# Fitting a nanobody to a Trueperella toxin

The nanobody in this study covers a largely hydrophobic patch on a toxin from Trueperella. A helix displays a leucine and a phenylalanine, the strand that follows offers nonpolar side chains and backbone for hydrogen bonding, and the toxin's C-terminal proline lies at one edge. Every structure and outcome here is computed, and none has been tested in the lab.

The toxin sequence: MKLHASARKHQVNQGLTDDGIILAAEFALWVEPLDDENPQRELRLGFDDAGRLLETVVLIFDSGNELIIHAMKARPQYIALLP

The starting nanobody: QVQLVESGGGSVQAGGSLRLSCAASGNISSLGLVGWFRQAPGKEREGVAALKVSDGKGYYADSVKGRFTVSLDNAKNTVYLQMNSLKPEDTALYYCAAPDAGSSGSYYKEPYKGYWGQGTQVTVSA

In silico complex, binder last:
């Protein structure tokens, strides 16, 4: 799984790391398809390597390749989606 | 479907130790990662530790590094959280959780949530 430069927009201000973003997206505990296009956009919620809940958006290509295009600390409305 | 069941919670004095267990009803190696989470009253749920099942690599929140250790017992289909040097601020309801799989190339058509246990209470007295 790879990061696009757009996924790093909030990285410095929120203290996120590339490895933490990849962990949160790779092992997501909530996945919601945002469309049925190709590539498909998915919203994912997962915890990073410091225990913070992140929201990420991932592009899913027909090849099976994945590209993270957005990452930040999860906004409150998304936290409520977890059990 | 996989079910996760936590056990091992209880009350302990500060400086003490507890070991939590996360037993899986299905094949635990199919989960990709097993995470430990906690929620104290009035606080948001936070990640504590996680184990990547394929290679046994542990991940830890800064607040628990050096004190907590995750491990896997494949024969018992169980992940453990060893908690040492416990502090009152470790008091929380502890959950284990897992994604279905940490797979590349997954295409989801419907919203999906991971597998979560019911939680086990840990109380640390001053």
């Amino acid at each position: 799984m790879k990061l696009h430069a757009s996924a790093r927009k909030h990285q410095v201000n929120q203290g996120l790391t590339d490895d933490g973003i990849i962990l949160a997206a790779e092992f997501a505990l909530w996945v919601e398809p945002l469309d049925d296009e190709n590539p498909q956009r998915e919203l994912r919620l997962g915890f990073d390597d410091a225990g913070r809940l992140l929201e990420t958006v991932v592009l899913i290509f027909d090849s099976g390749n994945e590209l993270i295009i957005h990452a930040m600390k999860a906004r409150p409305q998304y936290i409520a989606l977890l059990p | 479907q996989v079910q996760l069941v936590e056990s091992g919670g209880g009350s302990v004095q500060a400086g003490g130790s507890l070991r939590l267990s996360c037993a899986a009803s299905g094949n635990i190696s199919s989960l990709g990662l097993v995470g430990w989470f906690r929620q104290a009253p009035g606080k948001e749920r936070e990640g504590v530790a996680a184990l990547k099942v394929s290679d046994g690599k542990g991940y830890y929140a800064d607040s628990v590094k050096g004190r907590f250790t995750v491990s896997l017992d494949n024969a018992k289909n169980t992940v453990y959280l060893q908690m040492n040097s416990l502090k009152p601020e470790d008091t929380a309801l502890y959950y284990c959780a897992a994604p279905d799989a940490g797979s590349s190339g997954s295409y989801y058509k419907e919203p999906y949530k991971g597998y979560w246990g019911q939680g086990t209470q840990v109380t640390v007295s001053a």

Residues are numbered sequentially along each chain, not by an antibody scheme. Each variant is compared with the parent sequence, meaning the best design up to that point.

## 1. Y59L, S106F and Y107T

In CDR2, Y59 rests against the toxin's L23. In CDR3, S106 grazes the toxin's E42 and I60, and Y107 leans on its Q40. With all three mutated, predicted affinity is much lower, and the model finds no reliable binding pose. Two tyrosines disappear while a bulky ring arrives, so the blame cannot be assigned to one mutation.

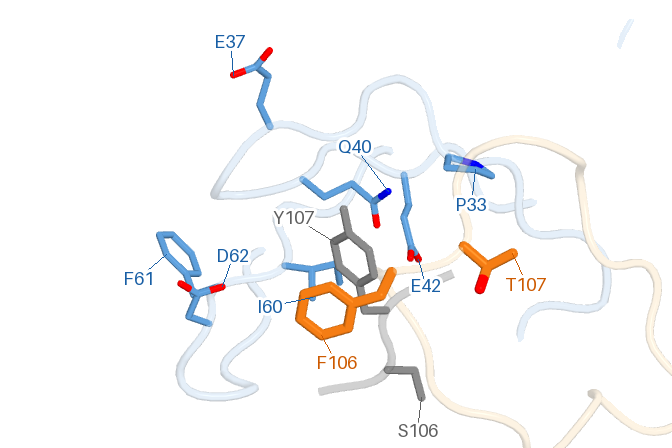
Y107T and S106F on the parent's pose near toxin Q40, E42 and I60, with old side chains gray, new ones orange and toxin residues blue. In every panel, a dashed line is a polar contact in that particular model; a bond that most other predictions lack is treated as absent in the text.

## 2. Y107S

Here Y107 alone changes, giving up the ring that lies against the toxin's Q40. The mutation is predicted to be neutral. Serine only brushes toxin P33 and Q40. Its neighbor Y108 settles against Q40, losing its backbone hydrogen bond there and its contact with toxin V31. The loop seems able to rearrange at little cost, and the parent stays.

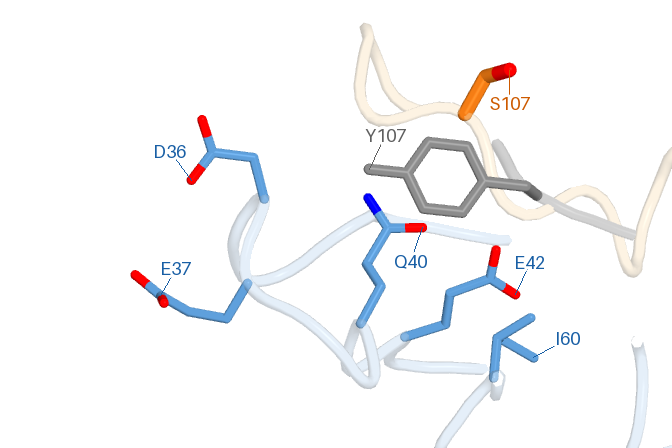
Y107S beside toxin Q40, E42 and I60.

## 3. G32D

G32, in CDR1, makes only faint contact with the toxin's F27. Aspartate here is predicted to be strongly deleterious, leaving no trustworthy pose. A charged side chain may be unwelcome beside that aromatic ring, or the loop may need a backbone shape that glycine allows.

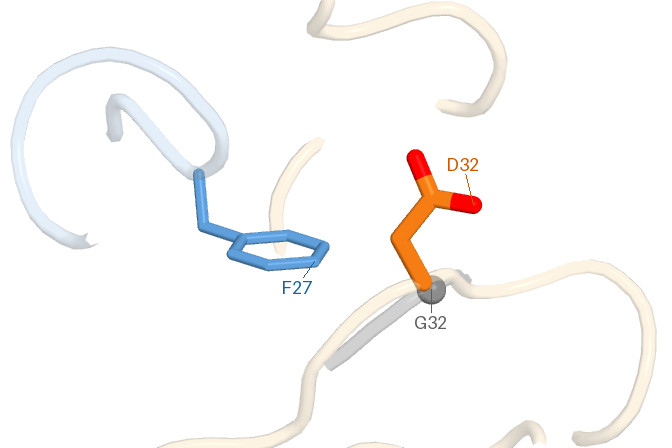
G32D on the parent's pose, next to toxin F27.

## 4. P99W, S104Y and K109I

All three sites are in CDR3. P99 sits against the toxin's F27, S104 skims its G64 and E66, and K109 just reaches its P33. Predicted affinity decreases.

W99 touches toxin F27, A28 and L29 and hydrogen-bonds to the F27 backbone, Y104 meets toxin A28 and V31, and I109 finds no lasting partner. Meanwhile Y107 and Y108 lose contacts with toxin Q40 and V31. The larger rings may displace the loop, though no mutation is isolated.

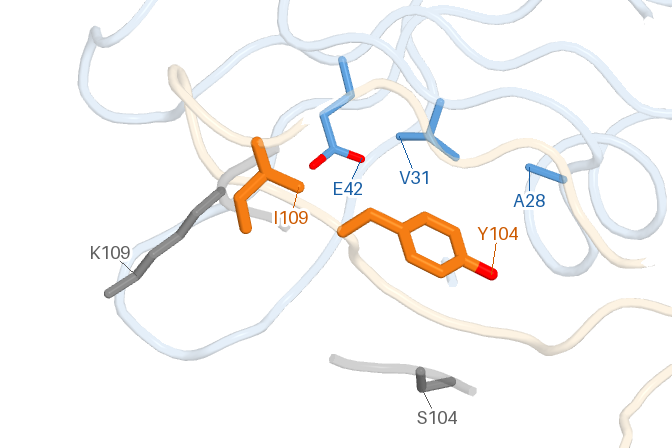
S104Y and K109I with toxin A28, V31 and E42, the parent overlaid on the new pose.

## 5. Y108G

Y108 in CDR3 lies against the toxin's V31 and E42, and its backbone hydrogen-bonds to Q40. Removing the whole side chain leaves predicted affinity about unchanged. Glycine has no steady contact, but the nanobody's S106 gains a backbone hydrogen bond to toxin E42, and its W116 reaches toxin L82. These may compensate, or the ring may simply contribute little. The parent is retained.

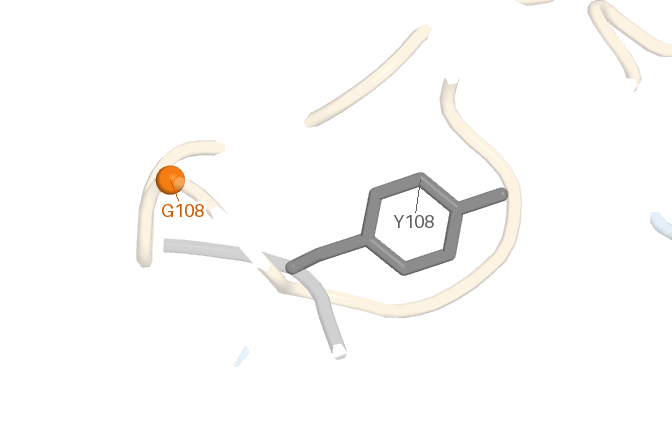
Y108G, the parent overlaid on the new pose, with no toxin residue near enough to draw.

## 6. Y59R, A97G and K113N

Y59 contacts the toxin's L23. At the two ends of CDR3, A97 grazes toxin L29 and K113 lies along toxin W30. The combined predicted effect is negative.

The pose shifts. R59 reaches toxin L23 and F27, G97 still skims L29, and N113 keeps only a trace of the W30 contact. New contacts form near toxin D49 and G51, but CDR3 loses several at F27, V31 and Q40. Trimming both ends of the loop may loosen its seat, although Y59R could equally be responsible.

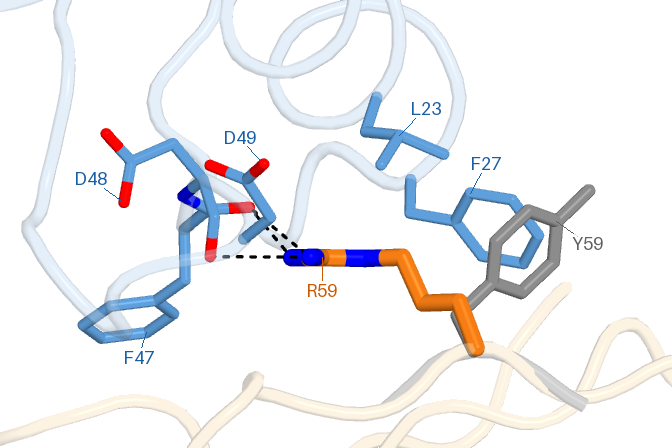
Y59R among toxin L23, F27, F47 and D49, the parent overlaid on the new pose.

## 7. Y59V

This time Y59, the partner of toxin L23, changes by itself. Predicted affinity is lower. Valine loses L23 and touches toxin D49 instead, a poor match for a nonpolar side chain. Tyrosine's reach and flat surface probably suit this spot, consistent with the setbacks in the variants carrying leucine or arginine here.

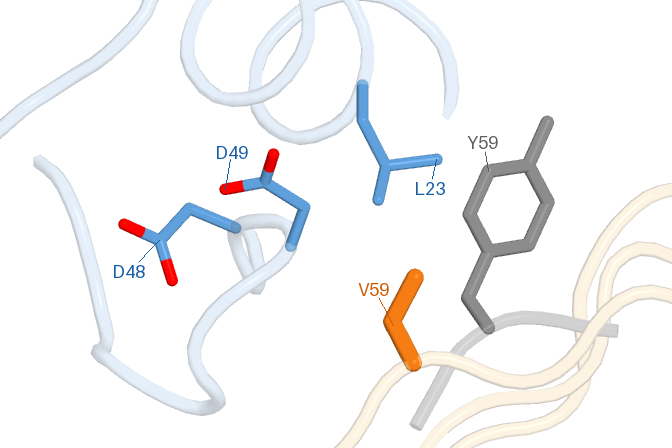
Y59V with toxin L23, D48 and D49.

## 8. G114I

G114, near the end of CDR3, forms a backbone-to-backbone hydrogen bond with the toxin's L29. With isoleucine, the modelled interface deteriorates, and no pose can be assigned with confidence. This pairing brings the main chains close together, and a branched side chain may crowd them or distort the loop.

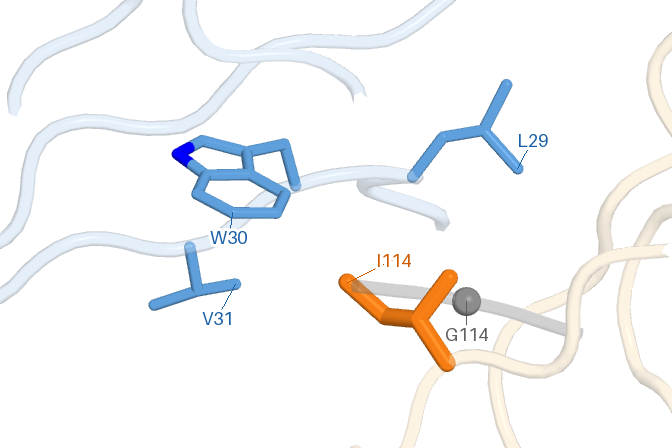
G114I alongside toxin L29, W30 and V31.

## 9. K109G

K109 has only a glancing contact with the toxin's P33. Glycine is predicted to be neutral and keeps that light touch. Around it, S106 meets toxin P33 and Y108 moves to toxin L34 and D35, while contacts with Q40 and V31 drop away. This stretch of CDR3 appears to have several comparable arrangements, and the parent stays.

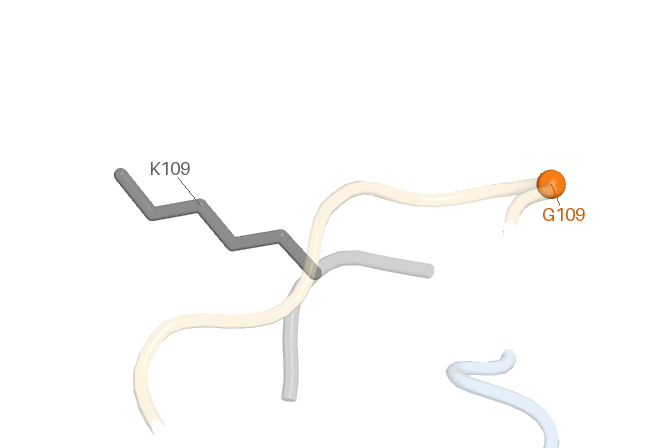
K109G, the parent overlaid on the new pose, with no toxin residue within drawing range.

## 10. P99S

P99 presses against the toxin's F27 from early in CDR3. With serine, predicted affinity increases, and this variant becomes the parent sequence.

S99 keeps the F27 contact. Elsewhere, A50 meets toxin F47, W116 meets toxin L82, and Y107 hydrogen-bonds to the backbone of toxin D36, although the bond between G47 and toxin G51 is lost. Serine may free the backbone from proline's constraint without adding the bulk that tryptophan brought in variant 4.

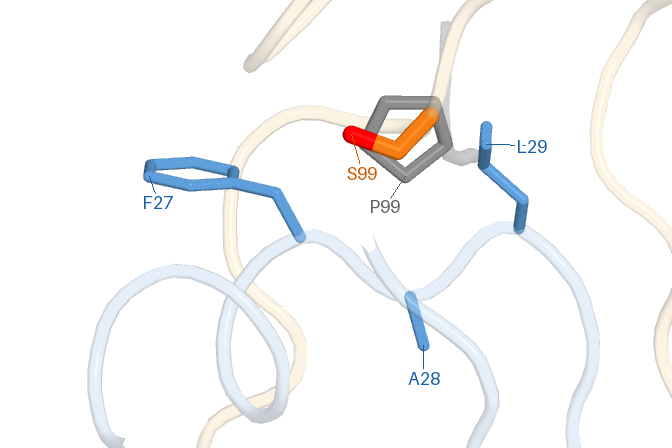
P99S beside toxin F27, A28 and L29.

## 11. A97Y, S106R and E110N

In the new parent, A97 rests on the toxin's L29. S106 skims toxin E42, I60 and E66, and E110 skims V31 and P33. The trio is predicted to be beneficial, and all three mutations are carried forward.

Y97 spans toxin L29 and F47, while R106 and N110 make no steady contact. Framework R45 now lies against toxin L82 and bonds to its backbone, and G47 regains toxin G51. Some contacts go, including F37 with toxin L29 and A50 with toxin F47. Tyrosine filling a hydrophobic gap is a plausible explanation, but it is not tested alone.

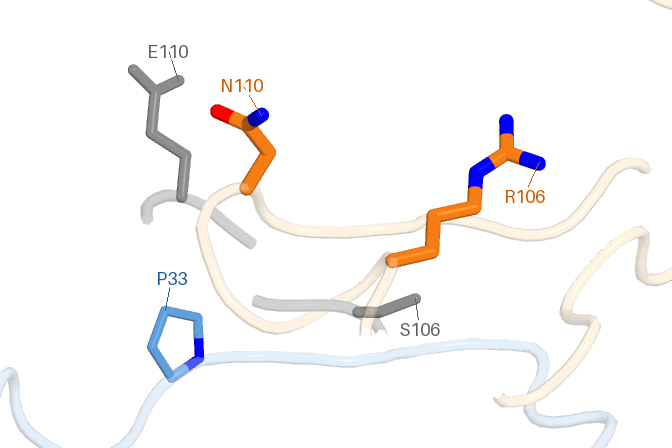
S106R and E110N near toxin P33.

## 12. Y97A, A101S and S103P

Y97 bridges the toxin's L29 and F47. Further along CDR3, A101 grazes toxin F27, and S103 grazes E26 and E66. Predicted affinity is lower for this combination.

A97 reaches only toxin L29, S101 still brushes F27, and P103 settles against E26. F37 recovers toxin L29, but R45 loses its hold on toxin L82. Losing the tyrosine could explain this, as could a proline that stiffens the loop.

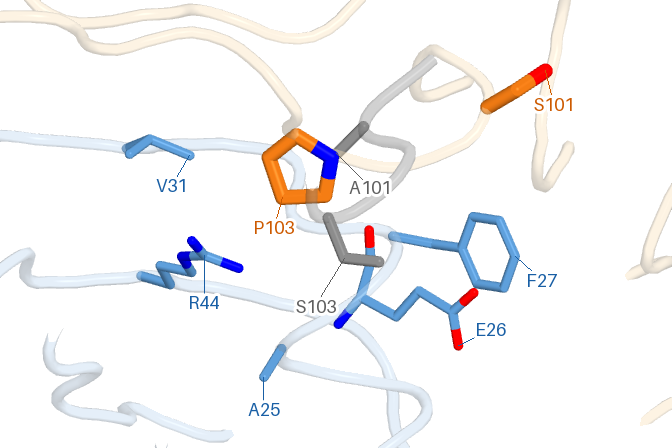
S103P and A101S near toxin E26, F27 and R44, the parent overlaid on the new pose.

## 13. A101S

A101, lightly touching the toxin's F27, now changes alone. The predicted effect is negligible, so the parent stands. Serine sits more firmly against F27, and S104 gains a hydrogen bond to toxin E42, with no net benefit. The previous variant's decline therefore probably comes from Y97A, S103P or both.

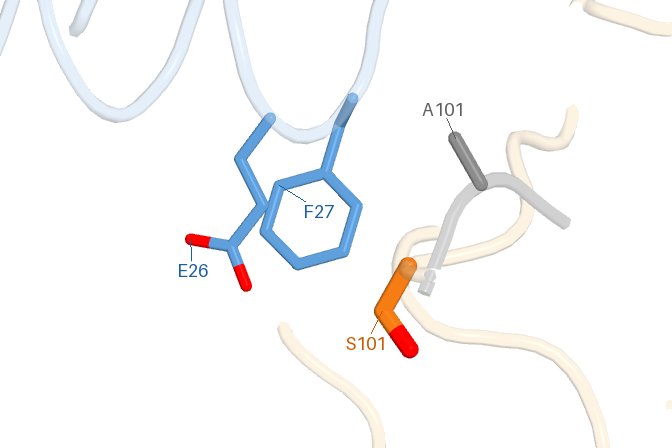
A101S next to toxin E26 and F27.

## 14. K109G

In the current parent, K109 has no lasting contact with the toxin. Predicted affinity holds level with glycine, which also finds no partner. As in variant 9, the lysine seems dispensable, but removing it offers no advantage and the parent is kept.

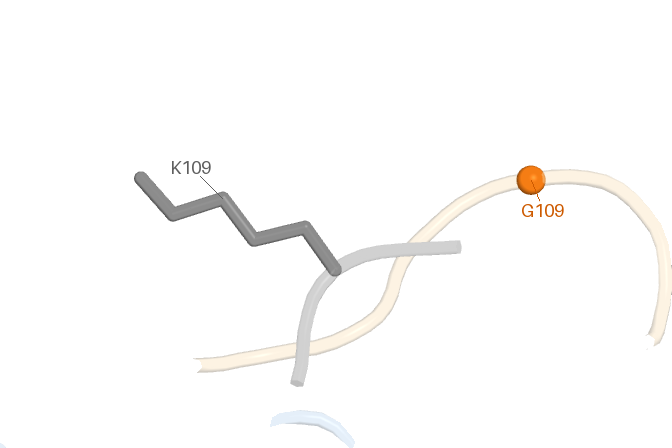
K109G, the parent overlaid on the new pose, with no toxin residue close enough to show.

## 15. K113Y

K113 lays its long side chain against the toxin's W30. The swap is predicted to be neutral and is not adopted. Tyrosine also covers W30. S104 and R106 gain hydrogen bonds to toxin E42 and the E37 backbone, respectively, while R45 loses its bond to toxin L82. Either a long chain or a ring seems able to cover the tryptophan, which the shorter asparagine of variant 6 hardly reached.

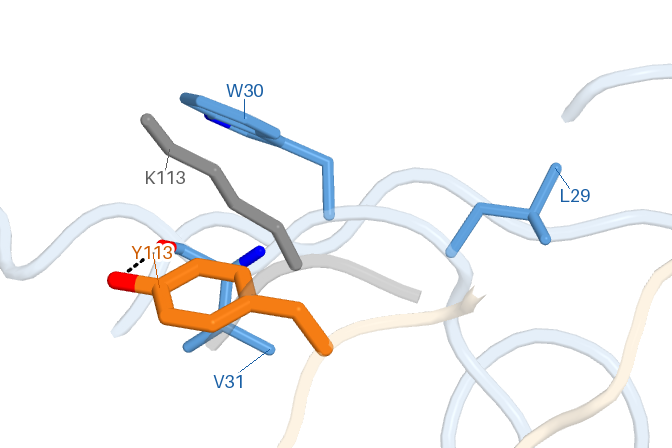
K113Y with toxin L29, W30 and V31.

## 16. A101I

A101, at the fringe of the toxin's F27, now receives a larger nonpolar side chain. Predicted affinity is essentially the same. Isoleucine contacts toxin V31, but with serine tolerated too, this position appears to have little preference. Alanine stays.

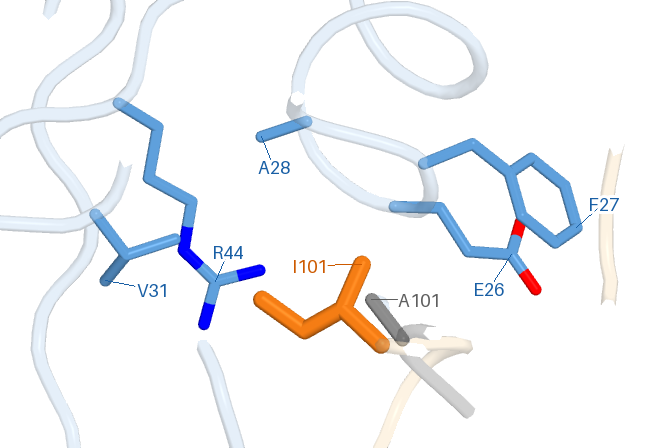
A101I among toxin F27, A28 and V31.

## 17. L33V

L33, in CDR1, lies against the toxin's F27. When it is shortened to valine, the modelled interface improves, and the variant becomes the parent sequence.

V33 keeps the F27 contact, and the pose shifts. Framework F37 gains toxin L29 and P83, and E46 meets toxin G51. In exchange, Y59 leaves toxin D49, Y97 leaves F47 and S99 leaves F27. The smaller side chain may let the nanobody settle so that its framework fits more closely.

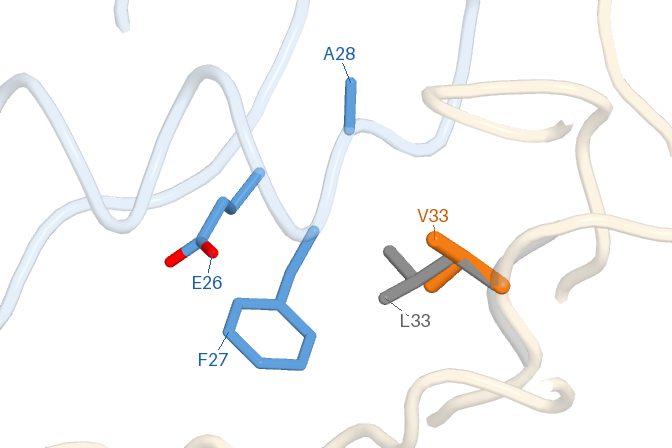
L33V beside toxin E26, F27 and A28, the parent overlaid on the new pose.

## 18. R106Y

In the shifted pose, R106 touches the toxin's N38, Q40, I60, F61 and D62, forming a salt bridge with the last. Tyrosine is predicted to be neutral, and arginine is retained. Y106 makes no steady contact, so the contacts do not explain the result. Perhaps an exposed salt bridge on a mobile loop is worth less than it looks.

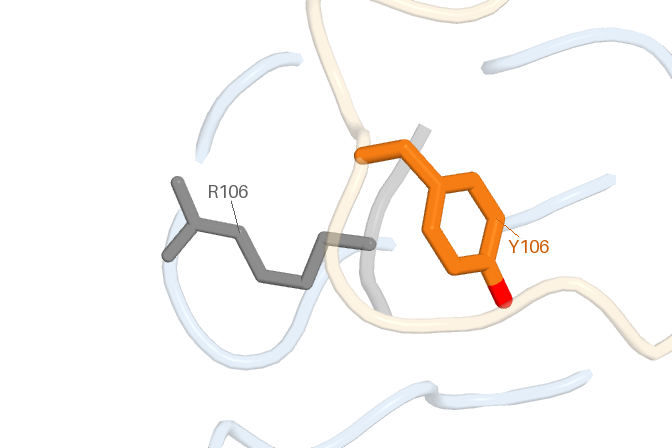
R106Y, the parent overlaid on the new pose, with no toxin residue near enough to appear.

## 19. Y107L

Y107 now only brushes the toxin's Q40. Predicted affinity is about the same with leucine, and the parent stays. L107 makes a backbone hydrogen bond to Q40, while R106 loses toxin N38. As with serine earlier, the side chain here seems to matter little.

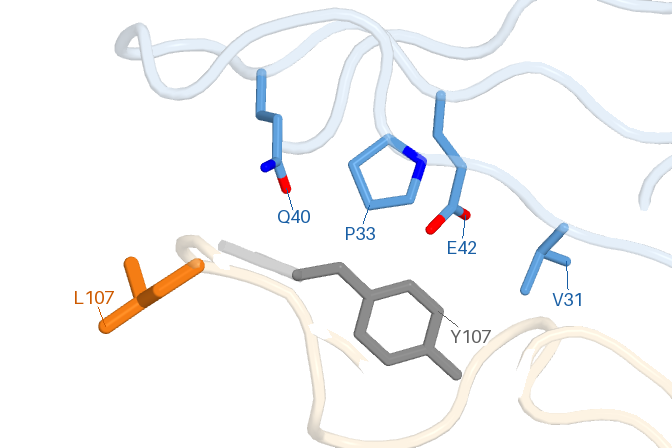
Y107L near toxin V31, P33, Q40 and E42.

## What this toxin wants from a binder

The best design is variant 17, carrying L33V, A97Y, P99S, S106R and E110N. Its interface is modelled with confidence, and its predicted affinity is far higher than that of the starting nanobody.

Its sequence: QVQLVESGGGSVQAGGSLRLSCAASGNISSLGVVGWFRQAPGKEREGVAALKVSDGKGYYADSVKGRFTVSLDNAKNTVYLQMNSLKPEDTALYYCYASDAGSSGRYYKNPYKGYWGQGTQVTVSA

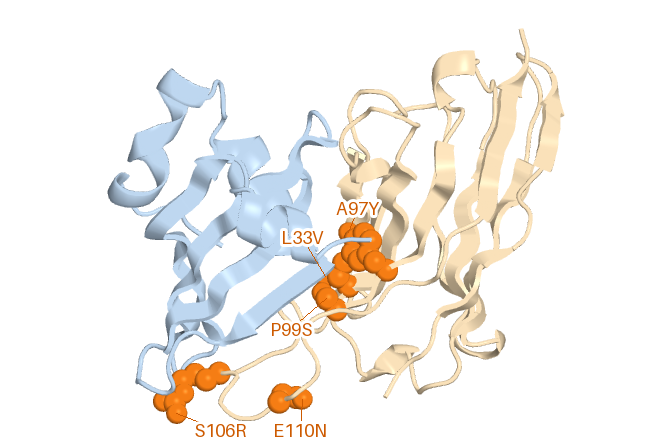
The final complex, with the toxin pale blue, the nanobody pale orange and the side chains that differ from the start as orange spheres.

The predictions favor a close fit around the toxin's F27, L29 and F47. Nanobody V33, A50 and Y59 gather around F27, with Y59 also reaching toxin L23 and F47, while F37, Y97, S99 and W116 cover L29. Compact side chains are favored at nanobody positions 33 and 99, and tyrosine at 59. Tyrosine probably helps at 97 too, though it was never isolated.

Backbone hydrogen bonds line this core: Y97 and S99 bond to toxin F27 and A28, K113 to V31, G47 to G51, and R45 to L82 and P83. Position 113 appears to need enough length to cover toxin W30. At the rim, K52 and K57 form salt bridges with toxin E26, although their value is untested.

The predictions argue against aspartate at nanobody position 32, isoleucine at 114 and valine at 59, so both glycines and that tyrosine are best kept. Single mutations at 101 and from 106 to 109 change little, even when they add or remove contacts. What the models appear to reward is how well the nanobody seats on the toxin's helix and the strand that follows it.